Target, a nucleotidyltransferase domain-containing protein from Bacillota: MAETVYTKSELIAVLRDFSREFQIPAVYLFGSYARDEATPESDVDIVIDSRNIHGLLKFERARQYLSSRLGKLIDMISMQAIEDEKDFPYRKSFMLSYLKDRVKIDV

Starting binder, a nanobody of 119 residues: EVQLVESGGGVVQPGGSLRLSCAASGSISSKYLMAWYRQAPGKQRELVALIDEDGYTVSADSVKGRFTISRVNAKDTVYLQMNSLRPEDTALYYCYMAQQIGSPIYAYWGQGTLVTVSS

Here is the predicted structure of the unmutated complex.
């Protein structure tokens, strides 16, 4: 079990490298790291613009790359999936929290 | 919504075999990847094997030659045949699925099935 709690600055640096490696135009951090509430057990939660990730194998390789770099479970959501489901009733609570808490990572 | 149900875990002696199953149910597209991950206590979750939407497989170096992933598309079920098991294979094994429906990509995890390799 990884015992590290990253600072937001440390995460941003790794996420910028990740974005460059996989040609990801936009990354948003959300969840406990975005709220400054992370614990050693916290996942790293991100939304990515996956327009340049072609195929499911490359999507999974991207997630694994980041997981290996951070030693953490990565909950990675396609921005396109968020957009497709944003108005679904079961997504309402998630969307409110995500939009309130998210931190955009510029690349 | 997709649900993943793992089965086939258990206790086995070194050198033994197990076969894990993961059945996917719900709103499943024709284009999906399924994988097995594992997590031992105090370790990060790691890829064991995957099978992508085209049937291409990838396995971790630590399990190559011993574990084989396969899929039955008609049942939306993936299997992991685990041979020549070692104590270091002891872990909680999770089923993972990613699917693409148009542009969006969706990902799902199962609850895990425990594999214990000990004398």
């Amino acid at each position: 079990m990884a015992e590290t709690v990253y600072t937001k600055s440390e995460l941003i640096a790794v996420l910028r490298d990740f974005s460059r490696e996989f040609q990801i135009p936009a990354v948003y951090l959300f969840g406990s790291y975005a709220r400054d509430e992370a614990t050693p057990e916290s996942d790293v939660d991100i939304v990515i613009d996956s327009r340049n990730i072609h195929g499911l194998l490359k999507f999974e390789r991207a997630r694994q790359y980041l997981s290996s770099r951070l030693g953490k479970l990565i909950d990675m959501i396609s921005m396109q999936a968020i957009e497709d489901e944003k108005d679904f009733p079961y997504r309402k609570s998630f969307m409110l929290s995500y939009l309130k808490d998210r931190v955009k990572i510029d690349v | 919504e997709v649900q993943l149900v793992e089965s086939g875990g258990g206790v086995v002696q070194p050198g033994g075999s197990l076969r894990l199953s993961c059945a996917a149910s719900g709103s499943i597209s024709s284009k999906y990847l399924m994988a097995w991950y594992r997590q031992a206590p105090g370790k990060q979750r790691e890829l064991v094997a995957l099978i992508d939407e085209d049937g291409y497989t990838v396995s971790a170096d630590s399990v190559k030659g011993r574990f084989t992933i396969s899929r039955v598309n008609a049942k939306d079920t993936v299997y992991l045949q685990m041979n020549s098991l070692r104590p270091e294979d002891t872990a909680l094994y999770y089923c993972y699925m990613a699917q693409q429906i148009g542009s969006p990509i969706y990902a799902y995890w199962g609850q895990g099935t425990l594999v214990t390799v000990s004398s």

The site was mostly helical. It ran from the target's hydrophobic L56, L57 and F59, past the charged E60, R61 and R63, to a short strand at I77 and S78 and the helical residues Q80 to R91. Numbering is sequential along each chain and follows no antibody scheme. All structures and binding outcomes here were computed, and none was measured.

The first variant was P104A, in CDR3, where the proline lay against the target's Q80, A81 and D84. Against the starting design, predicted binding was stronger, and this became the current lead. Alanine kept Q80 and A81 but gave up D84, so added contact did not explain the gain. Removing the ring may have let the loop settle more comfortably.

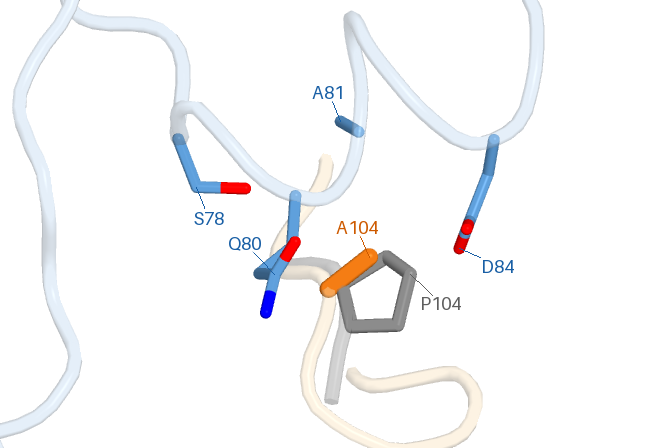
P104A near the target's S78, Q80, A81 and D84, with the old side chain gray, the new one orange and target residues blue. Dashes in these pictures mark polar contacts in a single prediction; the text follows the consensus of the predictions, so the two can differ.

Y106R replaced a CDR3 tyrosine resting on the target's A81 and E85. It rendered the binder far more potent in the prediction and was carried forward. Arginine formed a salt bridge with E85 and packed against I77 and R91, despite sharing the latter's charge. The binder's E1 also paired with R91, and its I105 made a main-chain hydrogen bond to the target's S78. A long, positive side chain probably both satisfied E85 and seated the loop against the strand.

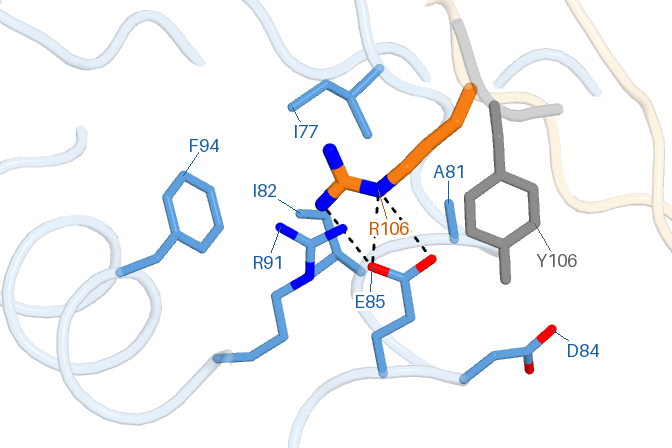
Y106R with the target's I77, A81, E85 and R91.

Consider next V58E+A98L. The CDR2 valine only grazed the target's R61, and the CDR3 alanine hardly reached its L56. The pair helped predicted binding, and both substitutions joined the current lead. E58 made a salt bridge with R61, while L98 filled in against L56, F59 and E60. The binder's L33 and S103 also picked up the target's L57 and Q80, respectively. Charge pairing and fuller packing were both plausible causes, and this variant could not separate them.

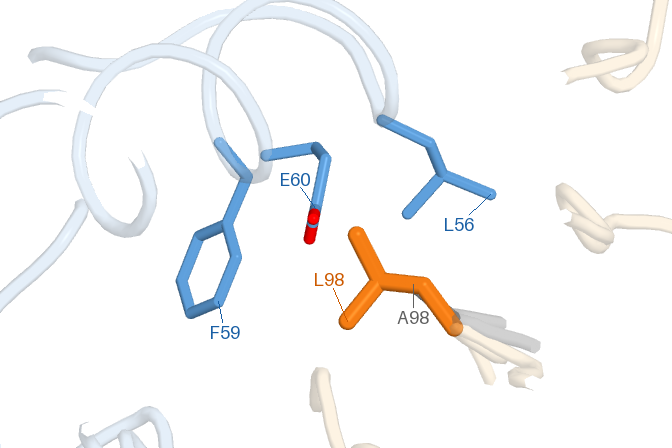
A98L with the target's L56, F59 and E60.

E53M+Q100W changed two residues that touched the target's L56, the CDR2 glutamate also hydrogen-bonding to its backbone. Versus the current lead, computed binding was far weaker, and the variant was dropped. Methionine found no steady partner, while tryptophan stayed on L56. The binder's main-chain bond to S78 and its E1 salt bridge disappeared too. A lost CDR2 contact or a bulky ring displacing CDR3 could have been responsible.

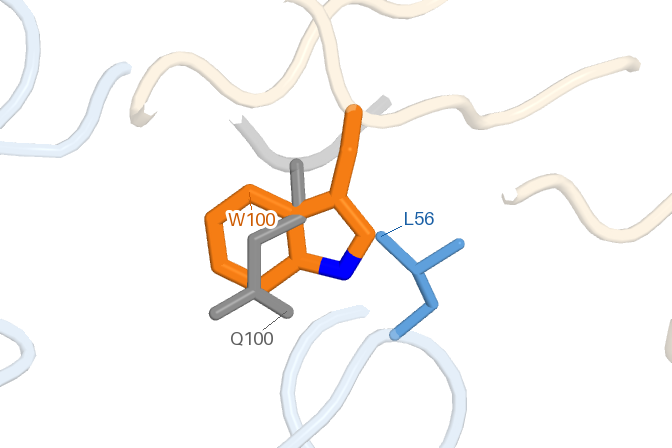
Q100W beside the target's L56.

L33V shortened a CDR1 leucine that packed on the target's L56 and L57. It left the binder less potent in the model and was not kept. Valine still touched both leucines, but the binder's E53 came away from L56. The shorter, branched side chain presumably fitted this patch less well.

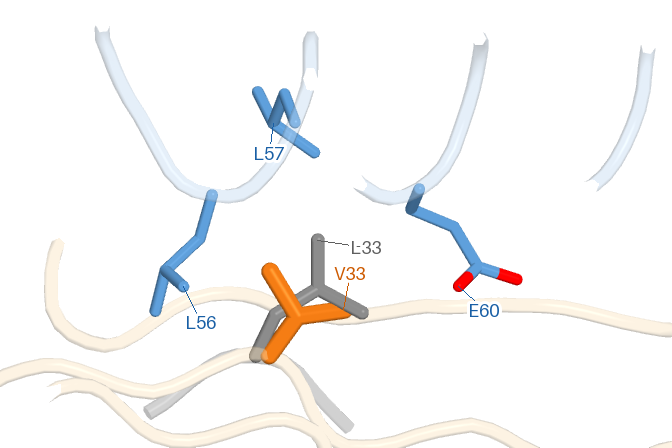
L33V with the target's L56, L57 and E60.

Take Y96W+Q100L, both in CDR3. The tyrosine packed against and hydrogen-bonded to the target's E60 and R63, and the glutamine lay on L56. Together the substitutions hurt predicted binding and were set aside. Tryptophan retained only packing on E60, leucine remained on L56, and the binder's E53 lost its hold. Removal of the tyrosine hydroxyl was a likely cause, though neither substitution was tested alone.

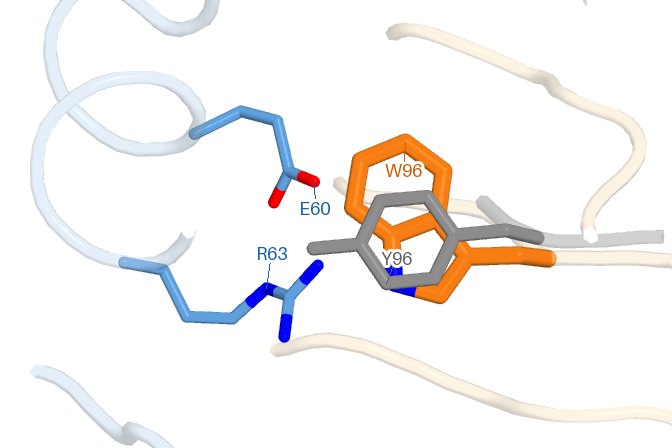
Y96W with the target's E60 and R63.

E53D trimmed the glutamate that touched the target's L56 and bonded to its backbone. Predicted binding was equivalent to that of the current lead, which stayed in place. Aspartate kept the packing without the hydrogen bond, suggesting that this bond was dispensable.

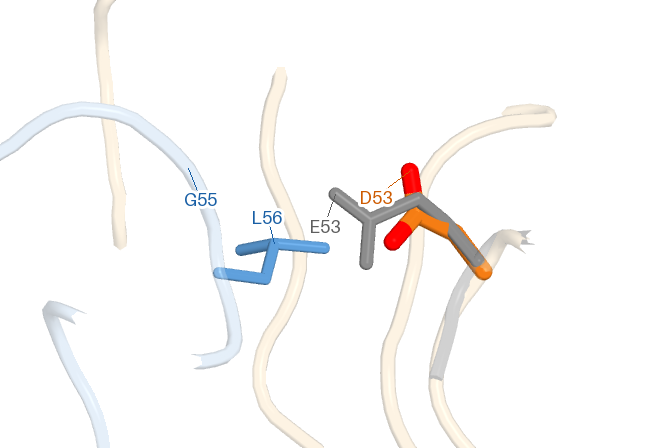
E53D beside the target's G55 and L56.

E53Q+I105E altered that same glutamate along with a CDR3 isoleucine, which packed on the target's L56 and F59 and bonded through its backbone to S78. The pair was expected to make the binder less potent and was discarded. Q53 had no stable contact. E105 still met L56, F59 and S78, but the main-chain pairing was gone, and the binder's R106 left I77 and R91. A carboxylate against hydrophobic residues may have unsettled the loop, although the loss at 53 could also have contributed.

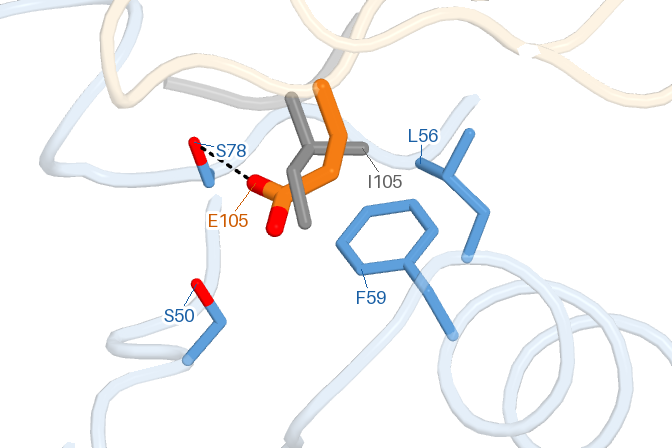
I105E with the target's L56, F59 and S78.

Now to E58T+R106Y, which replaced the residues forming salt bridges with the target's R61 and E85. This hurt modelled binding, so the current lead stood. Threonine made no lasting contact, and tyrosine returned to A81 and E85. The binder's E1 bridge and main-chain bond to S78 were lost as well. Undoing the arginine's network probably accounted for at least part of the decline.

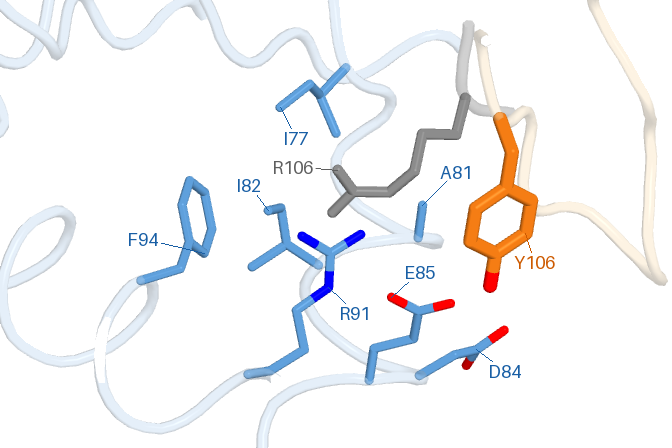
R106Y with the target's I77, A81, E85 and R91.

Y96G removed the side chain that packed on and hydrogen-bonded to the target's E60 and R63. Set against the current lead, it was predicted to bind more weakly and went no further. Glycine held neither residue, and the binder's L98 slipped off L56. The tyrosine seemed to support neighbouring contacts as well as making its own.

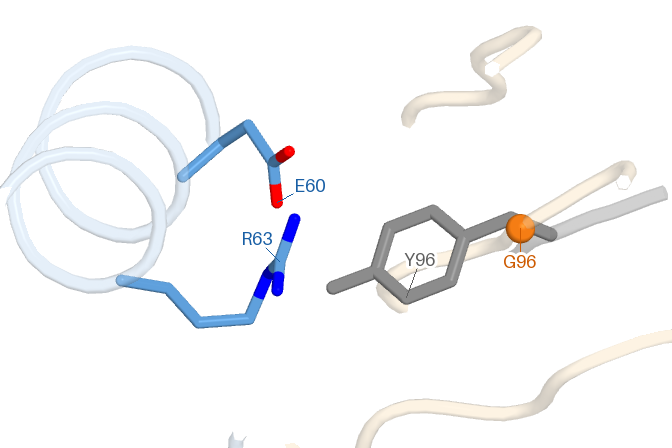
Y96G with the target's E60 and R63.

L33E put an acid in place of the leucine lying on the target's L56 and L57. The binder came out far less potent in the prediction, and leucine was retained. Glutamate touched L56 and hydrogen-bonded to the backbone of L57, but sat close to the target's E60, while the binder's E53 again lost contact. Repulsion and the cost of burying a charge likely outweighed the new bond.

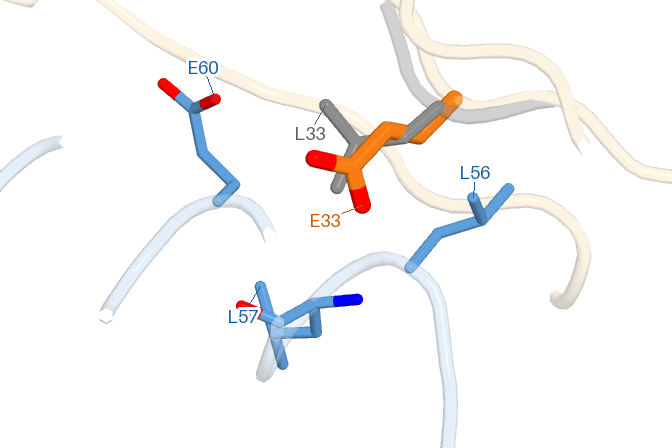
L33E with the target's L56, L57 and E60.

Then there was S103E, at a CDR3 serine that touched the target's Q80. It did not appreciably change predicted binding and was not adopted. Glutamate simply packed on Q80 too, apparently tolerated by this polar neighbour but finding no charged partner.

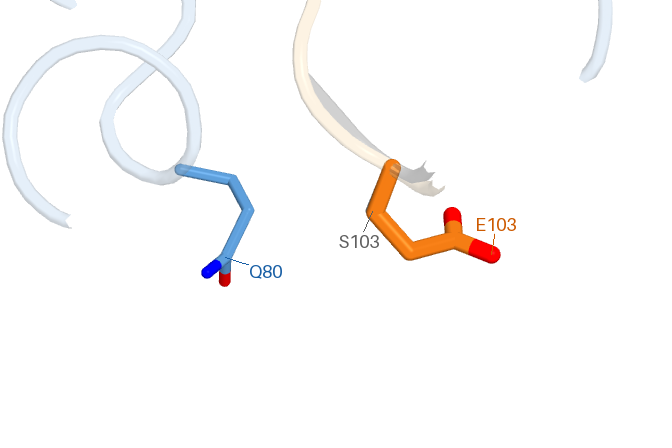
S103E beside the target's Q80.

R106Y alone removed the arginine that paired with the target's E85 and packed on I77 and R91. Compared with the current lead, computed binding was weaker, so arginine stayed. Tyrosine again lay on A81 and E85, and the binder lost its E1 bridge, its S103 contact and the main-chain bond to S78. This substitution was therefore enough to produce a decline like that of E58T+R106Y, leaving the value of the binder's E58 uncertain.

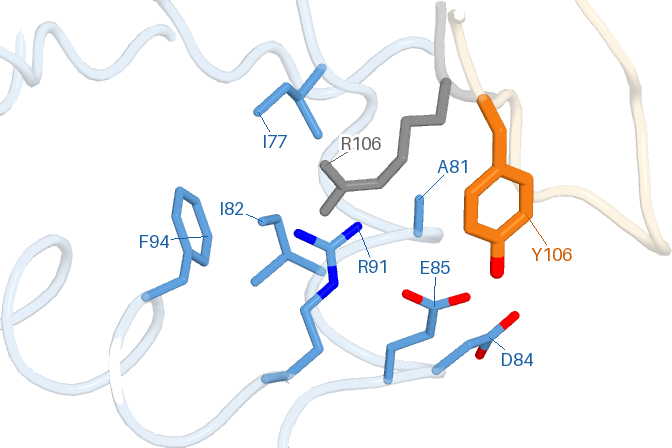
R106Y with the target's I77, A81, E85 and R91.

L98I+R106Y combined that reversion with a change to the leucine packed on the target's L56, F59 and E60. It rendered the binder far less potent in the model and was rejected. Tyrosine sat as before, isoleucine missed E60, and the binder's Q100 left L56. Since the drop exceeded that of R106Y alone, isoleucine probably added a cost, perhaps because branching next to the backbone suited the space poorly.

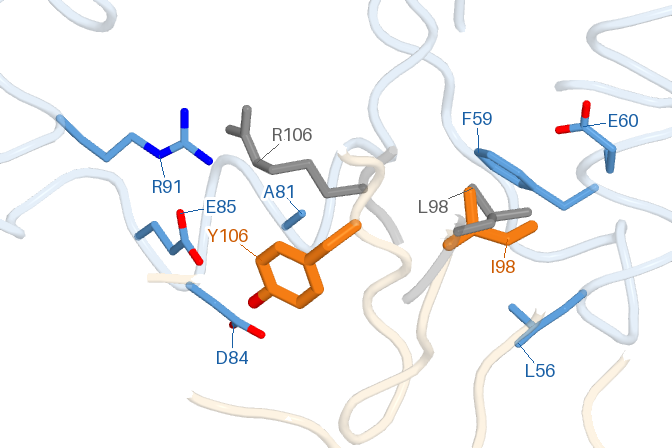
L98I+R106Y with the target's L56, F59, E60, A81, E85 and R91.

Let's turn to L50K+E58Q, both in CDR2, where leucine packed on the target's L57 and glutamate paired with R61. Predicted binding suffered greatly, and neither was kept. Lysine abandoned L57 and only brushed E60 and Q64, while glutamine found no steady partner. The binder's L33 also lost L57, although its D52 moved against it. Stripping hydrophobic cover from L57 seemed a likely cause, but its share could not be separated from that of the broken salt bridge.

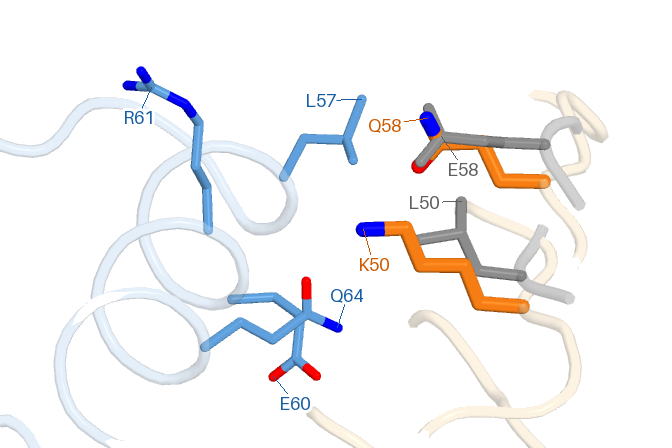
L50K+E58Q with the target's L57, E60, R61 and Q64.

Y32K replaced a CDR1 tyrosine that scarcely reached the target's L56. Predicted binding matched that of the current lead, which was retained. Lysine was just as peripheral. The binder's E1 bridge to R91 vanished without evident penalty, so it was probably a minor contact.

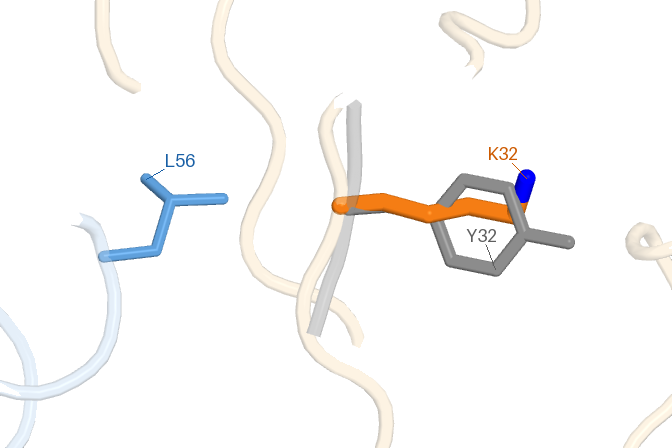
Y32K near the target's L56.

Y108W enlarged a CDR3 tyrosine that skimmed the target's R91. It left the binder about equally potent in the prediction and was not taken up. Tryptophan made no persistent contact, consistent with a position at the rim.

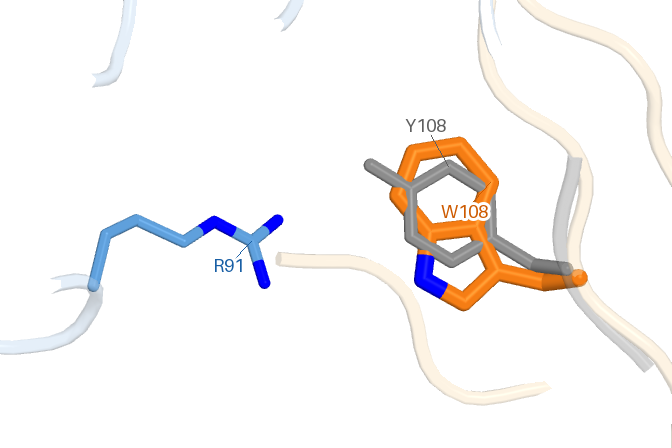
Y108W near the target's R91.

Consider I105V, at the isoleucine that packed on the target's L56 and F59 and paired with S78. It made no real difference to modelled binding, and the current lead remained. Valine preserved all those contacts, so a slightly smaller hydrophobic side chain apparently sufficed.

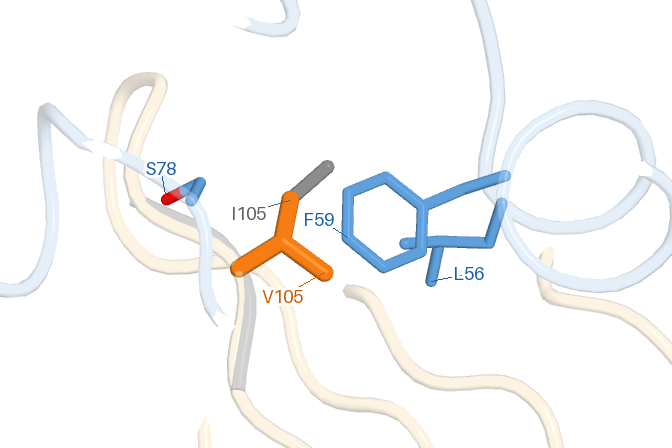
I105V with the target's L56, F59 and S78.

Y96D substituted an acid for the tyrosine spanning the target's E60 and R63. Relative to the current lead, predicted binding was weaker, and tyrosine stayed. Aspartate formed a salt bridge with R63 but lay near the like charge of E60, and the binder's Y37 lost its bond to R63. As with tryptophan and glycine, the replacement seemed unable to satisfy both target residues at once.

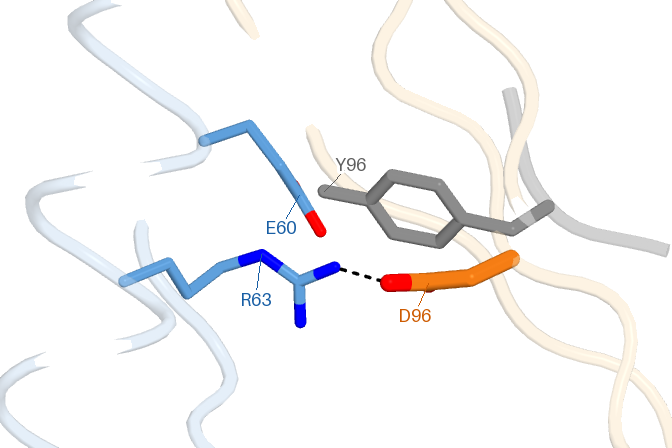
Y96D with the target's E60 and R63.

The best design overall carried V58E+A98L+P104A+Y106R. It was predicted to bind far better than the starting nanobody, with a confidently modelled interface.

Its sequence: EVQLVESGGGVVQPGGSLRLSCAASGSISSKYLMAWYRQAPGKQRELVALIDEDGYTESADSVKGRFTISRVNAKDTVYLQMNSLRPEDTALYYCYMLQQIGSAIRAYWGQGTLVTVSS

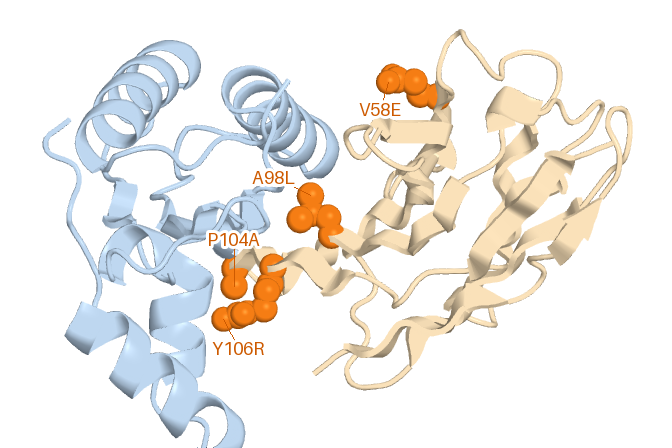
The final complex, with the target pale blue, the binder pale orange and side chains that differ from the start as orange spheres.

For this target, the predictions favor hydrophobic cover over L56, L57 and F59, supplied by leucines at binder positions 33 and 98, probably leucine at 50, and isoleucine or valine at 105. They favor tyrosine at 96, which joins the binder's Y37 in bonding to the target's E60 and R63. In CDR3 they also prefer alanine to proline at 104, and arginine at 106 to engage the target's E85, with the adjacent backbone paired to S78. An acid at binder position 53 and glutamate at 58, facing the target's R61, appear suitable on less direct evidence, while binder positions 32, 103 and 108 tolerated the substitutions tried. The predictions argue against charges on the hydrophobic patch, acids beside the target's E60, valine or isoleucine in place of the binder's leucines at 33 and 98, and giving up its Y96 or R106.